# Reshaping a nanobody against the acyl carrier protein AcpXL

The starting design is a 118-residue nanobody that finds no dependable way to sit on its target, the acyl carrier protein AcpXL from Gammaproteobacteria. All structures here are computer models, and every binding outcome is predicted from them rather than measured.

Target sequence: MTTLERLQALLVKHNQVTHGDLVPAASLEALGLDSMDTIDLLFNIEDEFNITVPRDQAPLKTLQDVVDYIDRLVSEQHVQPAIEERGP

Starting nanobody: QVQLVETGGGLVQAGGSLRLSCATSGFTSDDPIRGWYRQAPGKERELVASIRTDGRTEYADSVKGRFTISRDNAKNTISLEMNSLKPDDTAVYYCNIRPGRRGRGDNWGQGTQVTVSS

Backbone model:
């Protein structure tokens, strides 16, 4: 399953959003997520992808922005626990 | 039907402290997340603190380090400890819960007024 597909499943399950509305360019605000929904989604993402999201978050506006951020964090955090996981 | 009753507001001098409490009934077990919002006159309601069932918390930057949210599942309450209060914290404070799959979050109480004088 792609990162987008997994994220869409979380949103459908937890936020009563129609799957057809979850296109990559979709605005998170326009999907009807308030601040508490967004925080809940953040924790669901951490649990689903087994990652830690830094609390110094950049503002994320679209579903694709979230996908890109998740993919980056997965890449950085799921490299084997060896010294070389530190990138340049 | 979920009922939310906020208490603990009042008038306090800048630098003072207040402890808000929210009694909940209805869907109070296993809700995924609860929070405190505030609404100042002419402004939109904003989330200031949230706490999950597992105890993880988040705070708005404007209150971080000054406010502490907690929950007591045995008493079906959530609380907001507010320290180092500022005039900008003046607002009506509301608690809210996110009932699982029902998800709308339209259950708002009357709120409790917090007024911070300089």
């Amino acid at each position: 399953m792609t990162t987008l597909e997994r994220l869409q499943a979380l949103l459908v399950k937890h936020n009563q959003v129609t799957h057809g509305d979850l296109v990559p360019a979709a605005s998170l605000e326009a999907l009807g997520l308030d601040s508490m929904d967004t925080i809940d989604l953040l924790f669901n993402i951490e649990d689903e992808f087994n990652i830690t999201v830094p609390r110094d978050q950049a503002p994320l506006k679209t579903l694709q922005d979230v996908v890109d951020y998740i993919d980056r964090l997965v890449s950085e955090q799921h490299v084997q626990p060896a010294i070389e996981e530190r990138g340049p | 039907q979920v009922q939310l009753v906020e208490t603990g507001g009042g008038l306090v001098q800048a630098g003072g402290s207040l402890r808000l409490s929210c009694a909940t009934s209805g869907f109070t077990s296993d809700d995924p997340i609860r929070g405190w919002y505030r609404q100042a006159p002419g402004k939109e309601r904003e989330l200031v603190a949230s706490i999950r069932t597992d105890g993880r918390t988040e705070y708005a930057d404007s209150v971080k380090g000054r406010f502490t949210i907690s929950r007591d599942n045995a008493k079906n309450t959530i609380s907001l400890e507010m320290n180092s209060l500022k005039p900008d914290d003046t607002a009506v404070y509301y608690c809210n819960i996110r009932p699982g799959r029902r998800g709308r979050g339209d259950n708002w109480g009357q709120g409790t007024q917090v007024t911070v004088s300089s």

Residues are numbered sequentially along each chain, not by an antibody scheme. Every substitution is in the nanobody, whose binding loops are CDR1, CDR2 and CDR3. Each round modifies the best design so far, and only improvements carry forward.

## Round 1: Arg34→Met, Glu58→Met, Tyr59→Asn

Arg34 in CDR1 and Glu58 and Tyr59 in CDR2 have no definable partners yet. If the starting design acquires these substitutions, which way does binding move?

Sharply upward, most likely, and all three are kept. Met58 lies against the target's Ile39, Phe43 and Arg55, Met34 grazes target Met36, and Asn59 has no lasting partner. Trading an acid for a flexible, oily side chain plausibly suits this hydrophobic patch, though the substitutions share the credit.

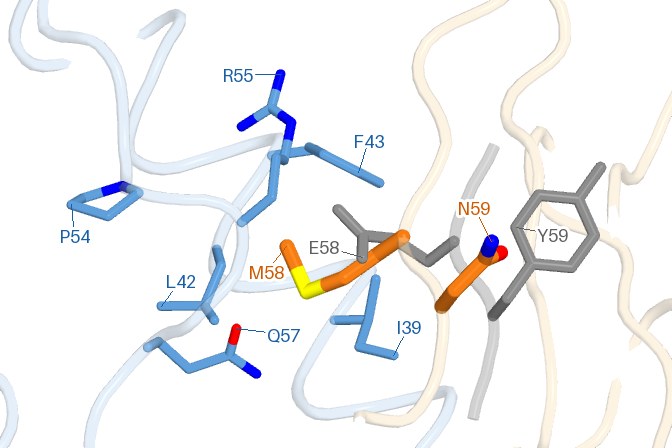
Glu58→Met and Tyr59→Asn near target Ile39, Phe43 and Arg55, with old side chains gray, new ones orange and target residues blue. These views use one predicted model apiece and draw its polar contacts as dashes; only those that persist from model to model count as bonds in the text.

## Round 2: Pro32→Gly, Ile33→Arg, Arg101→His

In CDR1, Pro32 skims target Asp40, and Ile33 rests on target Met36, Ile39, Asp40 and Phe43. CDR3's Arg101 leans on target His14 and hydrogen-bonds to its backbone. Is there any binding benefit from these substitutions?

None; they are a large predicted liability. Arg33 forms a salt bridge with target Asp40 but leaves Ile39 and Phe43. Gly32 makes no regular contact, and His101 only brushes target His14 and Gln16. The new charge pair apparently cannot repay the lost packing and hydrogen bond.

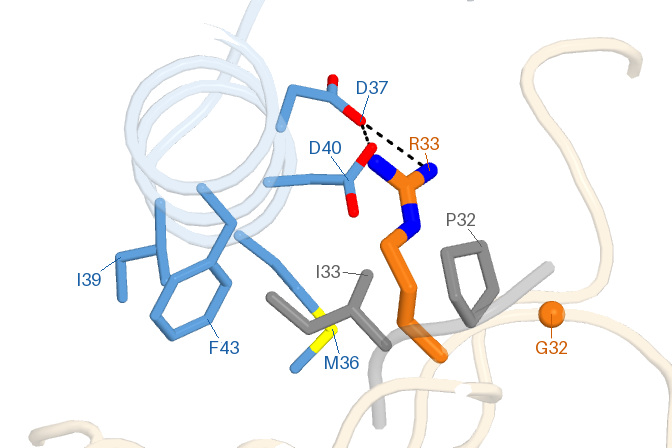
Ile33→Arg and Pro32→Gly beside target Met36, Ile39, Asp40 and Phe43.

## Round 3: Arg56→Trp, Met58→Val

CDR2's Arg56 lies along target Phe43, hydrogen-bonds to its backbone and forms salt bridges with target Glu46 and Asp47. Met58 covers target Ile39, Phe43 and Arg55. Does this variant bind less or more avidly than the best design so far?

Far less avidly, by prediction, and it has no reliable placement. Tryptophan cannot supply arginine's charge, and valine lacks methionine's reach; either could be responsible.

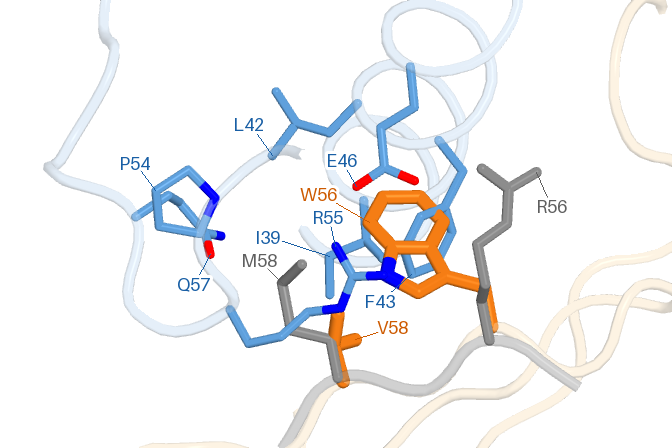
Arg56→Trp and Met58→Val laid onto the earlier design's pose, near target Ile39, Phe43, Glu46 and Arg55.

## Round 4: Pro99→Ile, Arg102→Tyr

In CDR3, Pro99 lightly touches target Asp34 and Met36, while Arg102 rests against target Gln16. Does the variant gain or lose affinity?

It is expected to lose affinity. Tyr102 makes a backbone hydrogen bond to target Gln16, but Ile99 holds no contact, and the nanobody's Ile33 slips off target Ile39. Proline's rigidity may have helped shape the loop.

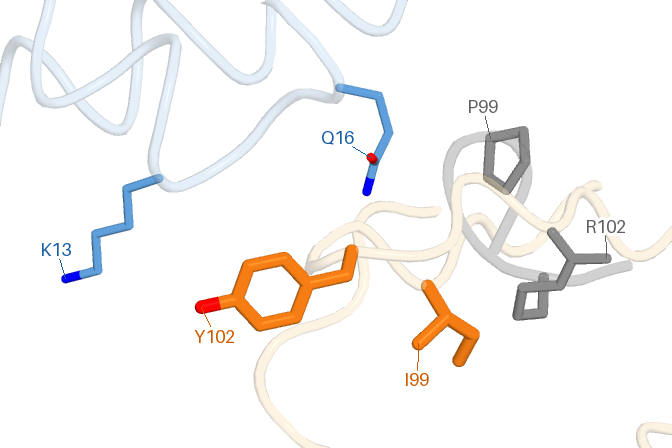
Arg102→Tyr and Pro99→Ile near target Lys13 and Gln16, with the old binder laid onto the new pose.

## Round 5: Ile33→Asn, Arg56→Leu

Ile33 sits on the target's Met36, Ile39, Asp40 and Phe43, and Arg56 engages target Phe43, Glu46 and Asp47. Supposing the best design so far takes both substitutions, where does binding go?

Steeply downward, most likely, with no settled pose left. The pair puts a polar group on a largely oily surface and an oily group beside acids, so both are plausible mismatches.

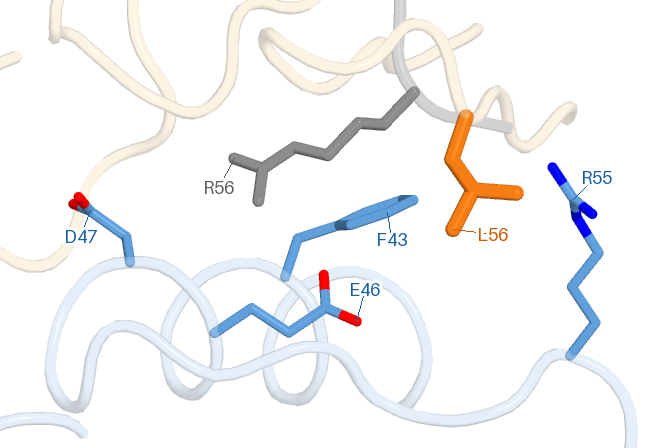
Arg56→Leu beside target Phe43, Glu46, Asp47 and Arg55.

## Round 6: Ile33→Leu, Thr57→Leu

Ile33 contacts target Met36, Ile39, Asp40 and Phe43, while CDR2's Thr57 makes a backbone hydrogen bond to target Arg55. Does leucine at both positions bring any benefit?

No predicted benefit and no harm, so the pair is not kept. Leu33 retains isoleucine's partners, as suits a similarly sized hydrophobic residue. Leu57 merely skims target Phe43 and Arg55. The nanobody's framework Tyr37 gains hydrogen bonds to target Asp34 and the Met36 backbone, perhaps offsetting the bond lost at position 57.

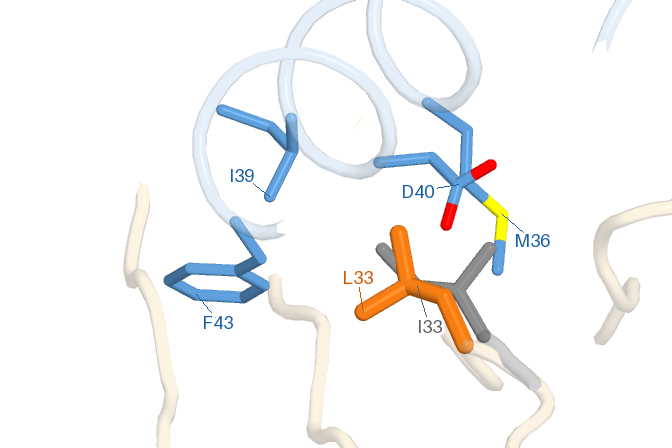
Ile33→Leu among target Met36, Ile39, Asp40 and Phe43.

## Round 7: Gly35→Leu, Arg56→Leu, Arg102→Gly

CDR1's Gly35 grazes target Met36, Arg56 holds target Phe43, Glu46 and Asp47, and Arg102 meets target Gln16. Is this variant a more or less avid binder?

Less avid, the models suggest, and it sits differently. Leu35 now meets target Phe43, Gly102 brushes target Thr52, and Leu56 has no consistent partner. Added bulk at position 35 and the missing salt bridges may both encourage the shift.

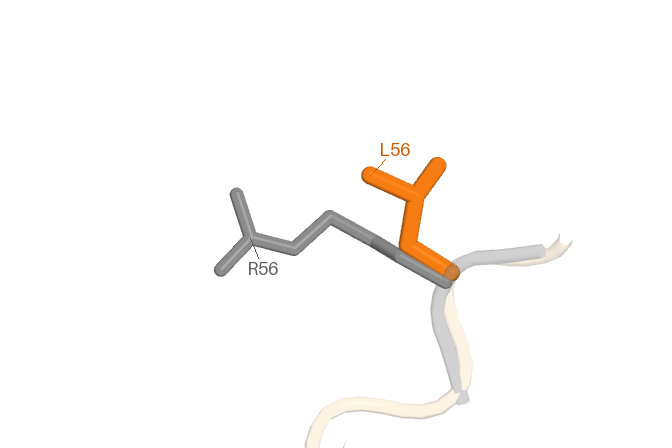
Arg56→Leu with the old binder laid onto the new pose, where no target residue is close enough to draw.

## Round 8: Pro32→Tyr, Thr57→Tyr

Pro32 lies at the edge of target Asp40, and Thr57 has its backbone hydrogen bond to target Arg55. Do two tyrosines raise or lower affinity?

They raise predicted affinity, and both carry forward. Tyr32 has no persistent contact, and Tyr57 only glances off target Phe43 and Arg55. The contacts do not explain this gain.

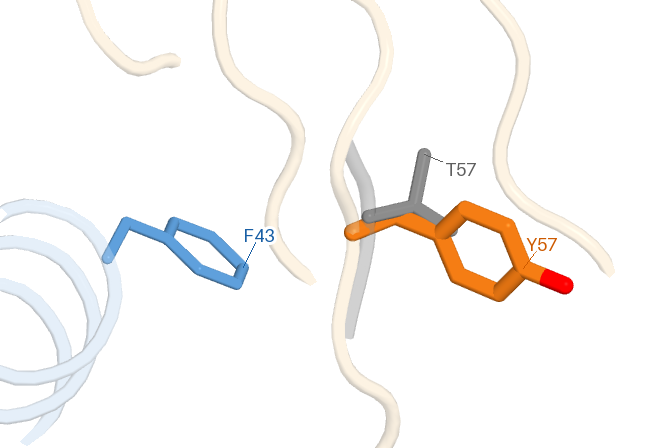
Thr57→Tyr beside target Phe43.

## Round 9: Arg52→Thr, Tyr57→Glu

CDR2's Arg52 forms a salt bridge and a hydrogen bond with target Asp40, rests on Phe43 and hydrogen-bonds to Asn44. Tyr57 skims target Phe43 and Arg55. Which way would these substitutions move binding?

Far downward, most likely. Thr52 keeps only the target's Phe43, while Glu57 makes the same faint contacts as tyrosine. Removing a positive charge and adding a negative one probably suits this acidic target poorly.

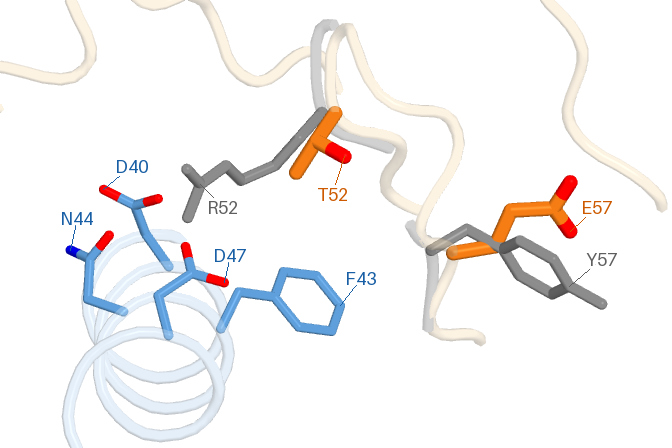
Arg52→Thr and Tyr57→Glu near target Asp40, Phe43, Asn44 and Asp47.

## Round 10: Gly35→Arg, Asn96→Pro

Gly35 and CDR3's Asn96 each make slight contact with target Met36. Is anything gained by replacing them?

Nothing; the predicted cost is large, and the models cannot place the variant with confidence. Arginine may crowd the space around target Met36, while proline may distort the strand leading into CDR3.

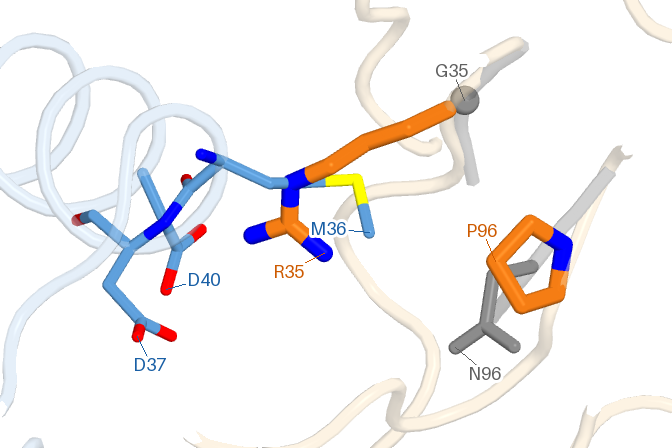
Gly35→Arg and Asn96→Pro laid onto the earlier design's pose, near target Met36, Asp37 and Asp40.

## Round 11: Arg52→Pro, Arg98→Val, Arg102→Lys

Arg52 engages target Asp40, Phe43 and Asn44. CDR3's Arg98 forms salt bridges with target Asp34 and Asp37 and lies against Met36, while Arg102 now just brushes target Gln16. Does the variant bind less or more avidly?

Much less avidly, by prediction, with no trustworthy pose. Proline and valine have neither the reach nor the polar tips of the arginines, which probably matters more than the conservative lysine substitution.

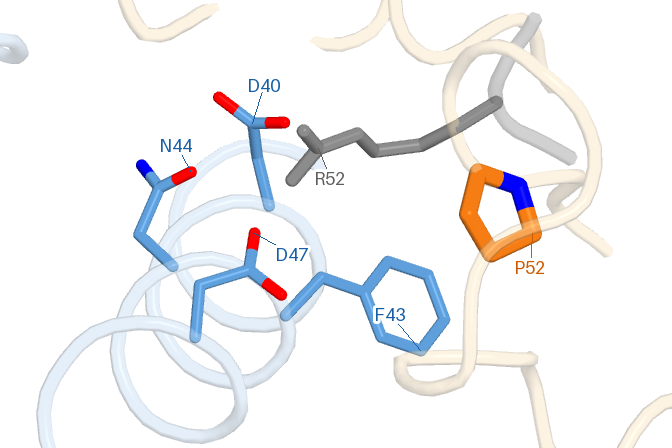
Arg52→Pro laid onto the earlier design's pose, near target Asp40, Phe43, Asn44 and Asp47.

## Round 12: Met58→Leu, Arg98→Ser, Arg102→Ser

Met58 covers target Ile39, Phe43 and Arg55, Arg98 spans target Asp34, Met36 and Asp37, and Arg102 grazes target Gln16. Is affinity gained or lost?

It is predicted to be lost. Leu58 gives up target Phe43, Ser98 makes only a hydrogen bond to target Asp37, and Ser102 has no regular partner. The nanobody's Arg101 gains a bond to the backbone of target Gly32, but its Lys64 approaches the like-charged target Arg55. The shorter side chains probably cover too little of the target.

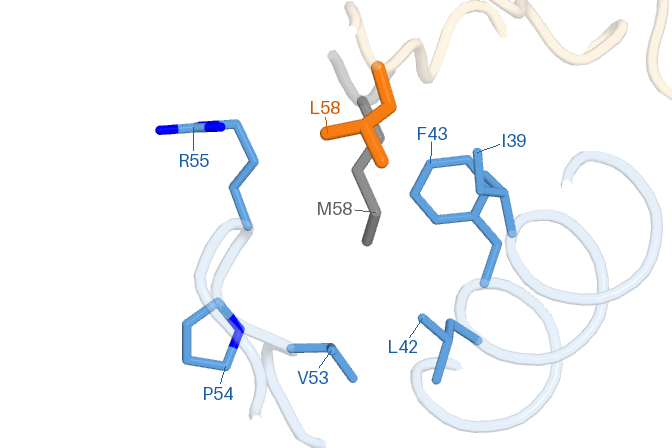
Met58→Leu beside target Ile39, Leu42, Phe43 and Arg55.

## Round 13: Arg52→His, Asn96→Asp

Arg52 reaches target Asp40, Phe43 and Asn44, and Asn96 skims target Met36. If the best design so far acquires this pair, where does binding head?

Downward, most likely. His52 retains only target Phe43. Asp96 presses more closely on target Met36, and the nanobody's Ile33 picks up target Phe43. That extra packing may be outweighed by another shift toward negative charge.

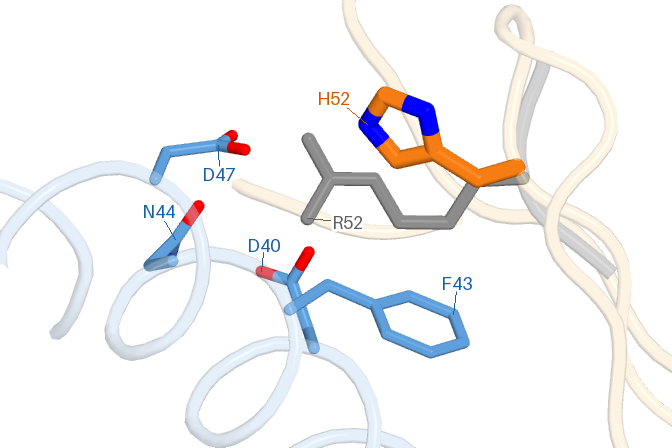
Arg52→His near target Asp40, Phe43, Asn44 and Asp47.

## Round 14: Asn96→Phe, Arg98→Lys

Asn96 lightly touches target Met36, while Arg98 rests on it and pairs with target Asp34 and Asp37. Do these substitutions offer any benefit?

None; they are a severe predicted liability. Yet Phe96 sits against target Met36, and Lys98 keeps all of arginine's partners. The contacts leave the loss unexplained, though the phenyl ring could be too bulky here.

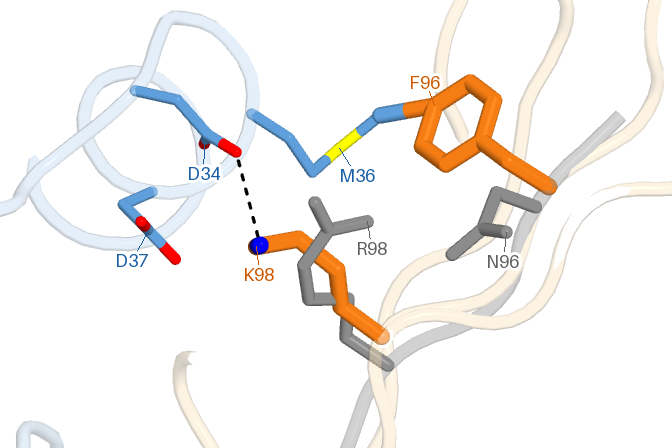
Arg98→Lys and Asn96→Phe beside target Asp34, Met36 and Asp37.

## Round 15: Ser50→Trp, Arg52→Glu, Met58→Tyr

In CDR2, Ser50 lies against target Met36, Arg52 engages target Asp40, Phe43 and Asn44, and Met58 covers target Ile39, Phe43 and Arg55. Will the variant bind less or more avidly?

Far less avidly, the models predict, and no clear pose emerges. Two large rings may overfill the interface, and Glu52 would face the like charge of target Asp40.

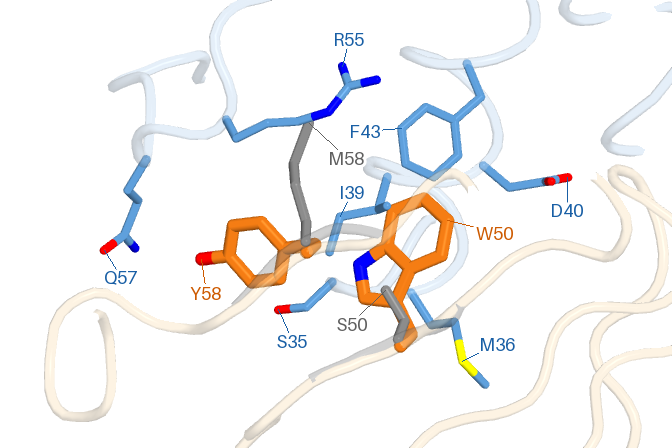
Met58→Tyr and Ser50→Trp laid onto the earlier design's pose, near target Met36, Ile39, Phe43 and Arg55.

## Round 16: Arg98→Tyr, Gly100→Ile

Arg98 pairs with target Asp34 and Asp37 and rests on Met36, while CDR3's Gly100 has no lasting contact. Does the variant gain or lose affinity?

It gains predicted affinity, and both substitutions are kept. Tyr98 lies across target Met36, Asp37 and Asp40 and hydrogen-bonds to Asp37, while Ile100 brushes Asp40. Elsewhere, the nanobody's Ile33 meets target Phe43, its Met58 reaches target Val53, and its Asn59 makes a backbone-to-backbone hydrogen bond with target Arg55.

The nanobody's Arg52 loses its bonds to target Asp40 and Asn44, so these are evidently not essential. Broader packing seems to outweigh the lost salt bridges, although neither substitution is tested alone.

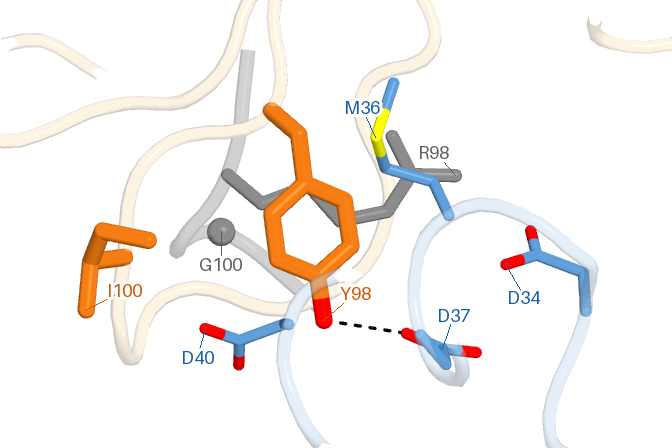
Arg98→Tyr and Gly100→Ile beside target Asp34, Met36, Asp37 and Asp40.

## Round 17: Ile33→Leu, Tyr98→Lys, Arg102→Ser

Ile33 rests on target Met36, Asp40 and Phe43, Tyr98 covers target Met36, Asp37 and Asp40, and Arg102 now has no regular partner. In which direction would these substitutions take binding?

Downward, most likely. Lys98 keeps target Met36 and forms salt bridges with Asp34 and Asp37, and the nanobody's Arg52 regains its bridge to target Asp40. But Leu33 contacts only target Met36 and Ile39, the nanobody's Ser50 leaves Met36, and Ser102 stays unengaged. Charge pairs again seem a poor exchange for packing.

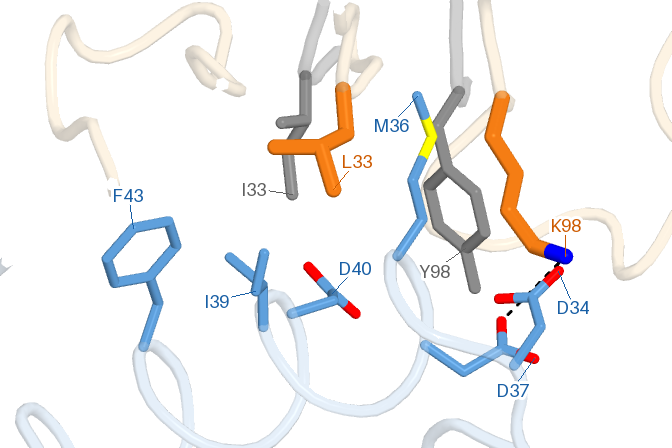
Tyr98→Lys and Ile33→Leu near target Asp34, Met36, Asp37, Ile39 and Phe43.

## Round 18: Asp54→Trp, Arg56→His, Ile100→His

CDR2's Asp54 has no consistent partner, Arg56 holds target Phe43, Glu46 and Asp47, and Ile100 grazes target Asp40. Is there a binding benefit here?

None; the predicted penalty is large, and the pose becomes uncertain. Histidine is shorter than arginine and mostly uncharged, so losing the salt bridges at position 56 is a likely contributor.

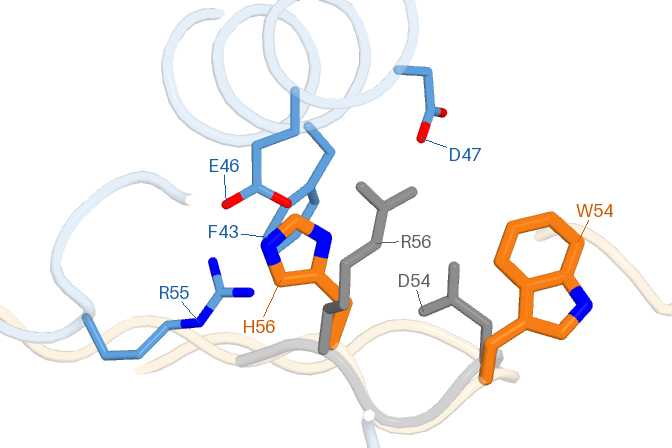
Arg56→His and Asp54→Trp laid onto the earlier design's pose, near target Phe43, Glu46 and Asp47.

## Round 19: Ile33→Leu, Tyr98→Lys

Ile33 contacts target Met36, Asp40 and Phe43, and Tyr98 spans target Met36, Asp37 and Asp40. With Arg102 left in place, does this pair bind less or more avidly than the best design so far?

Less avidly, by prediction. Leu33 meets target Met36 and Ile39, and Lys98 touches Met36 and pairs with Asp34. The nanobody's Arg52 again bridges to target Asp40 while its Ser50 leaves target Met36. The loss in round 17 therefore does not require Arg102→Ser. Since leucine at 33 is tolerated in round 6, removing the tyrosine is the likelier cause.

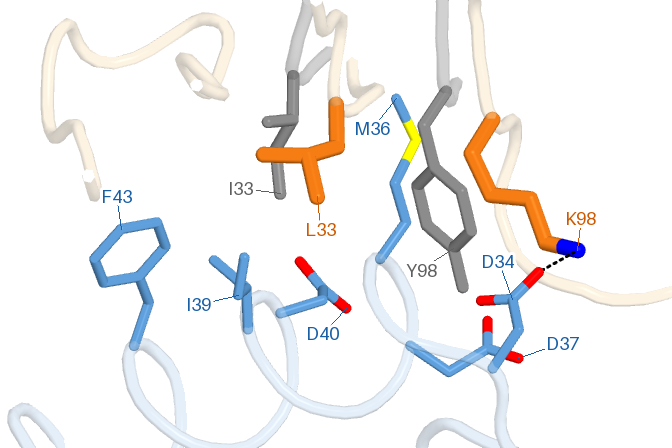
Tyr98→Lys and Ile33→Leu beside target Asp34, Met36, Ile39, Asp40 and Phe43.

## The final design

The best design overall comes from round 16 and carries Pro32→Tyr, Arg34→Met, Thr57→Tyr, Glu58→Met, Tyr59→Asn, Arg98→Tyr and Gly100→Ile. It is predicted to bind far better than the start, with a confidently modelled interface.

Final nanobody: QVQLVETGGGLVQAGGSLRLSCATSGFTSDDYIMGWYRQAPGKERELVASIRTDGRYMNADSVKGRFTISRDNAKNTISLEMNSLKPDDTAVYYCNIYPIRRGRGDNWGQGTQVTVSS

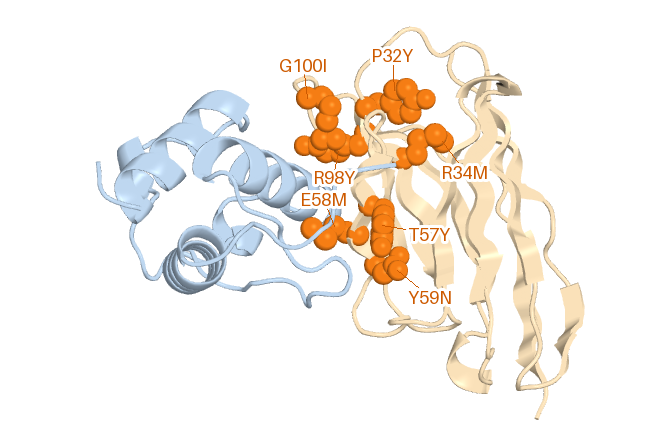
The whole final complex, with the target pale blue, the nanobody pale orange and side chains that differ from the start as orange spheres.

## What does AcpXL want from a binder?

The predictions favor hydrophobic cover for the target's helical patch of Met36, Ile39, Leu42 and Phe43. On the nanobody, that means a branched aliphatic residue at 33, a long, flexible methionine at 58, and a tyrosine at 98 that can both pack and hydrogen-bond to target Asp37. The nanobody's Tyr37, Leu47 and Ser50 complete the enclosure of target Met36.

They also favor positive charge along the acidic rim. The nanobody's Arg56 pairs with target Glu46 and Asp47, and its Arg104 with target Asp34. Arg52 is worth keeping too, although it ends up only resting on target Phe43. Every variant that replaces the arginine at 52 or 56 fares worse, always alongside other substitutions. The nanobody's Tyr57, Asn59, Asp61 and Lys64 extend the interface along the target loop from Arg55 to Ala58.

The same predictions argue against polar or charged residues at nanobody position 33, bulk at 35, 50 or 96, shorter side chains at 58 or 98, and new acids facing the target. Above all, they disfavor giving up close packing just to gain a salt bridge.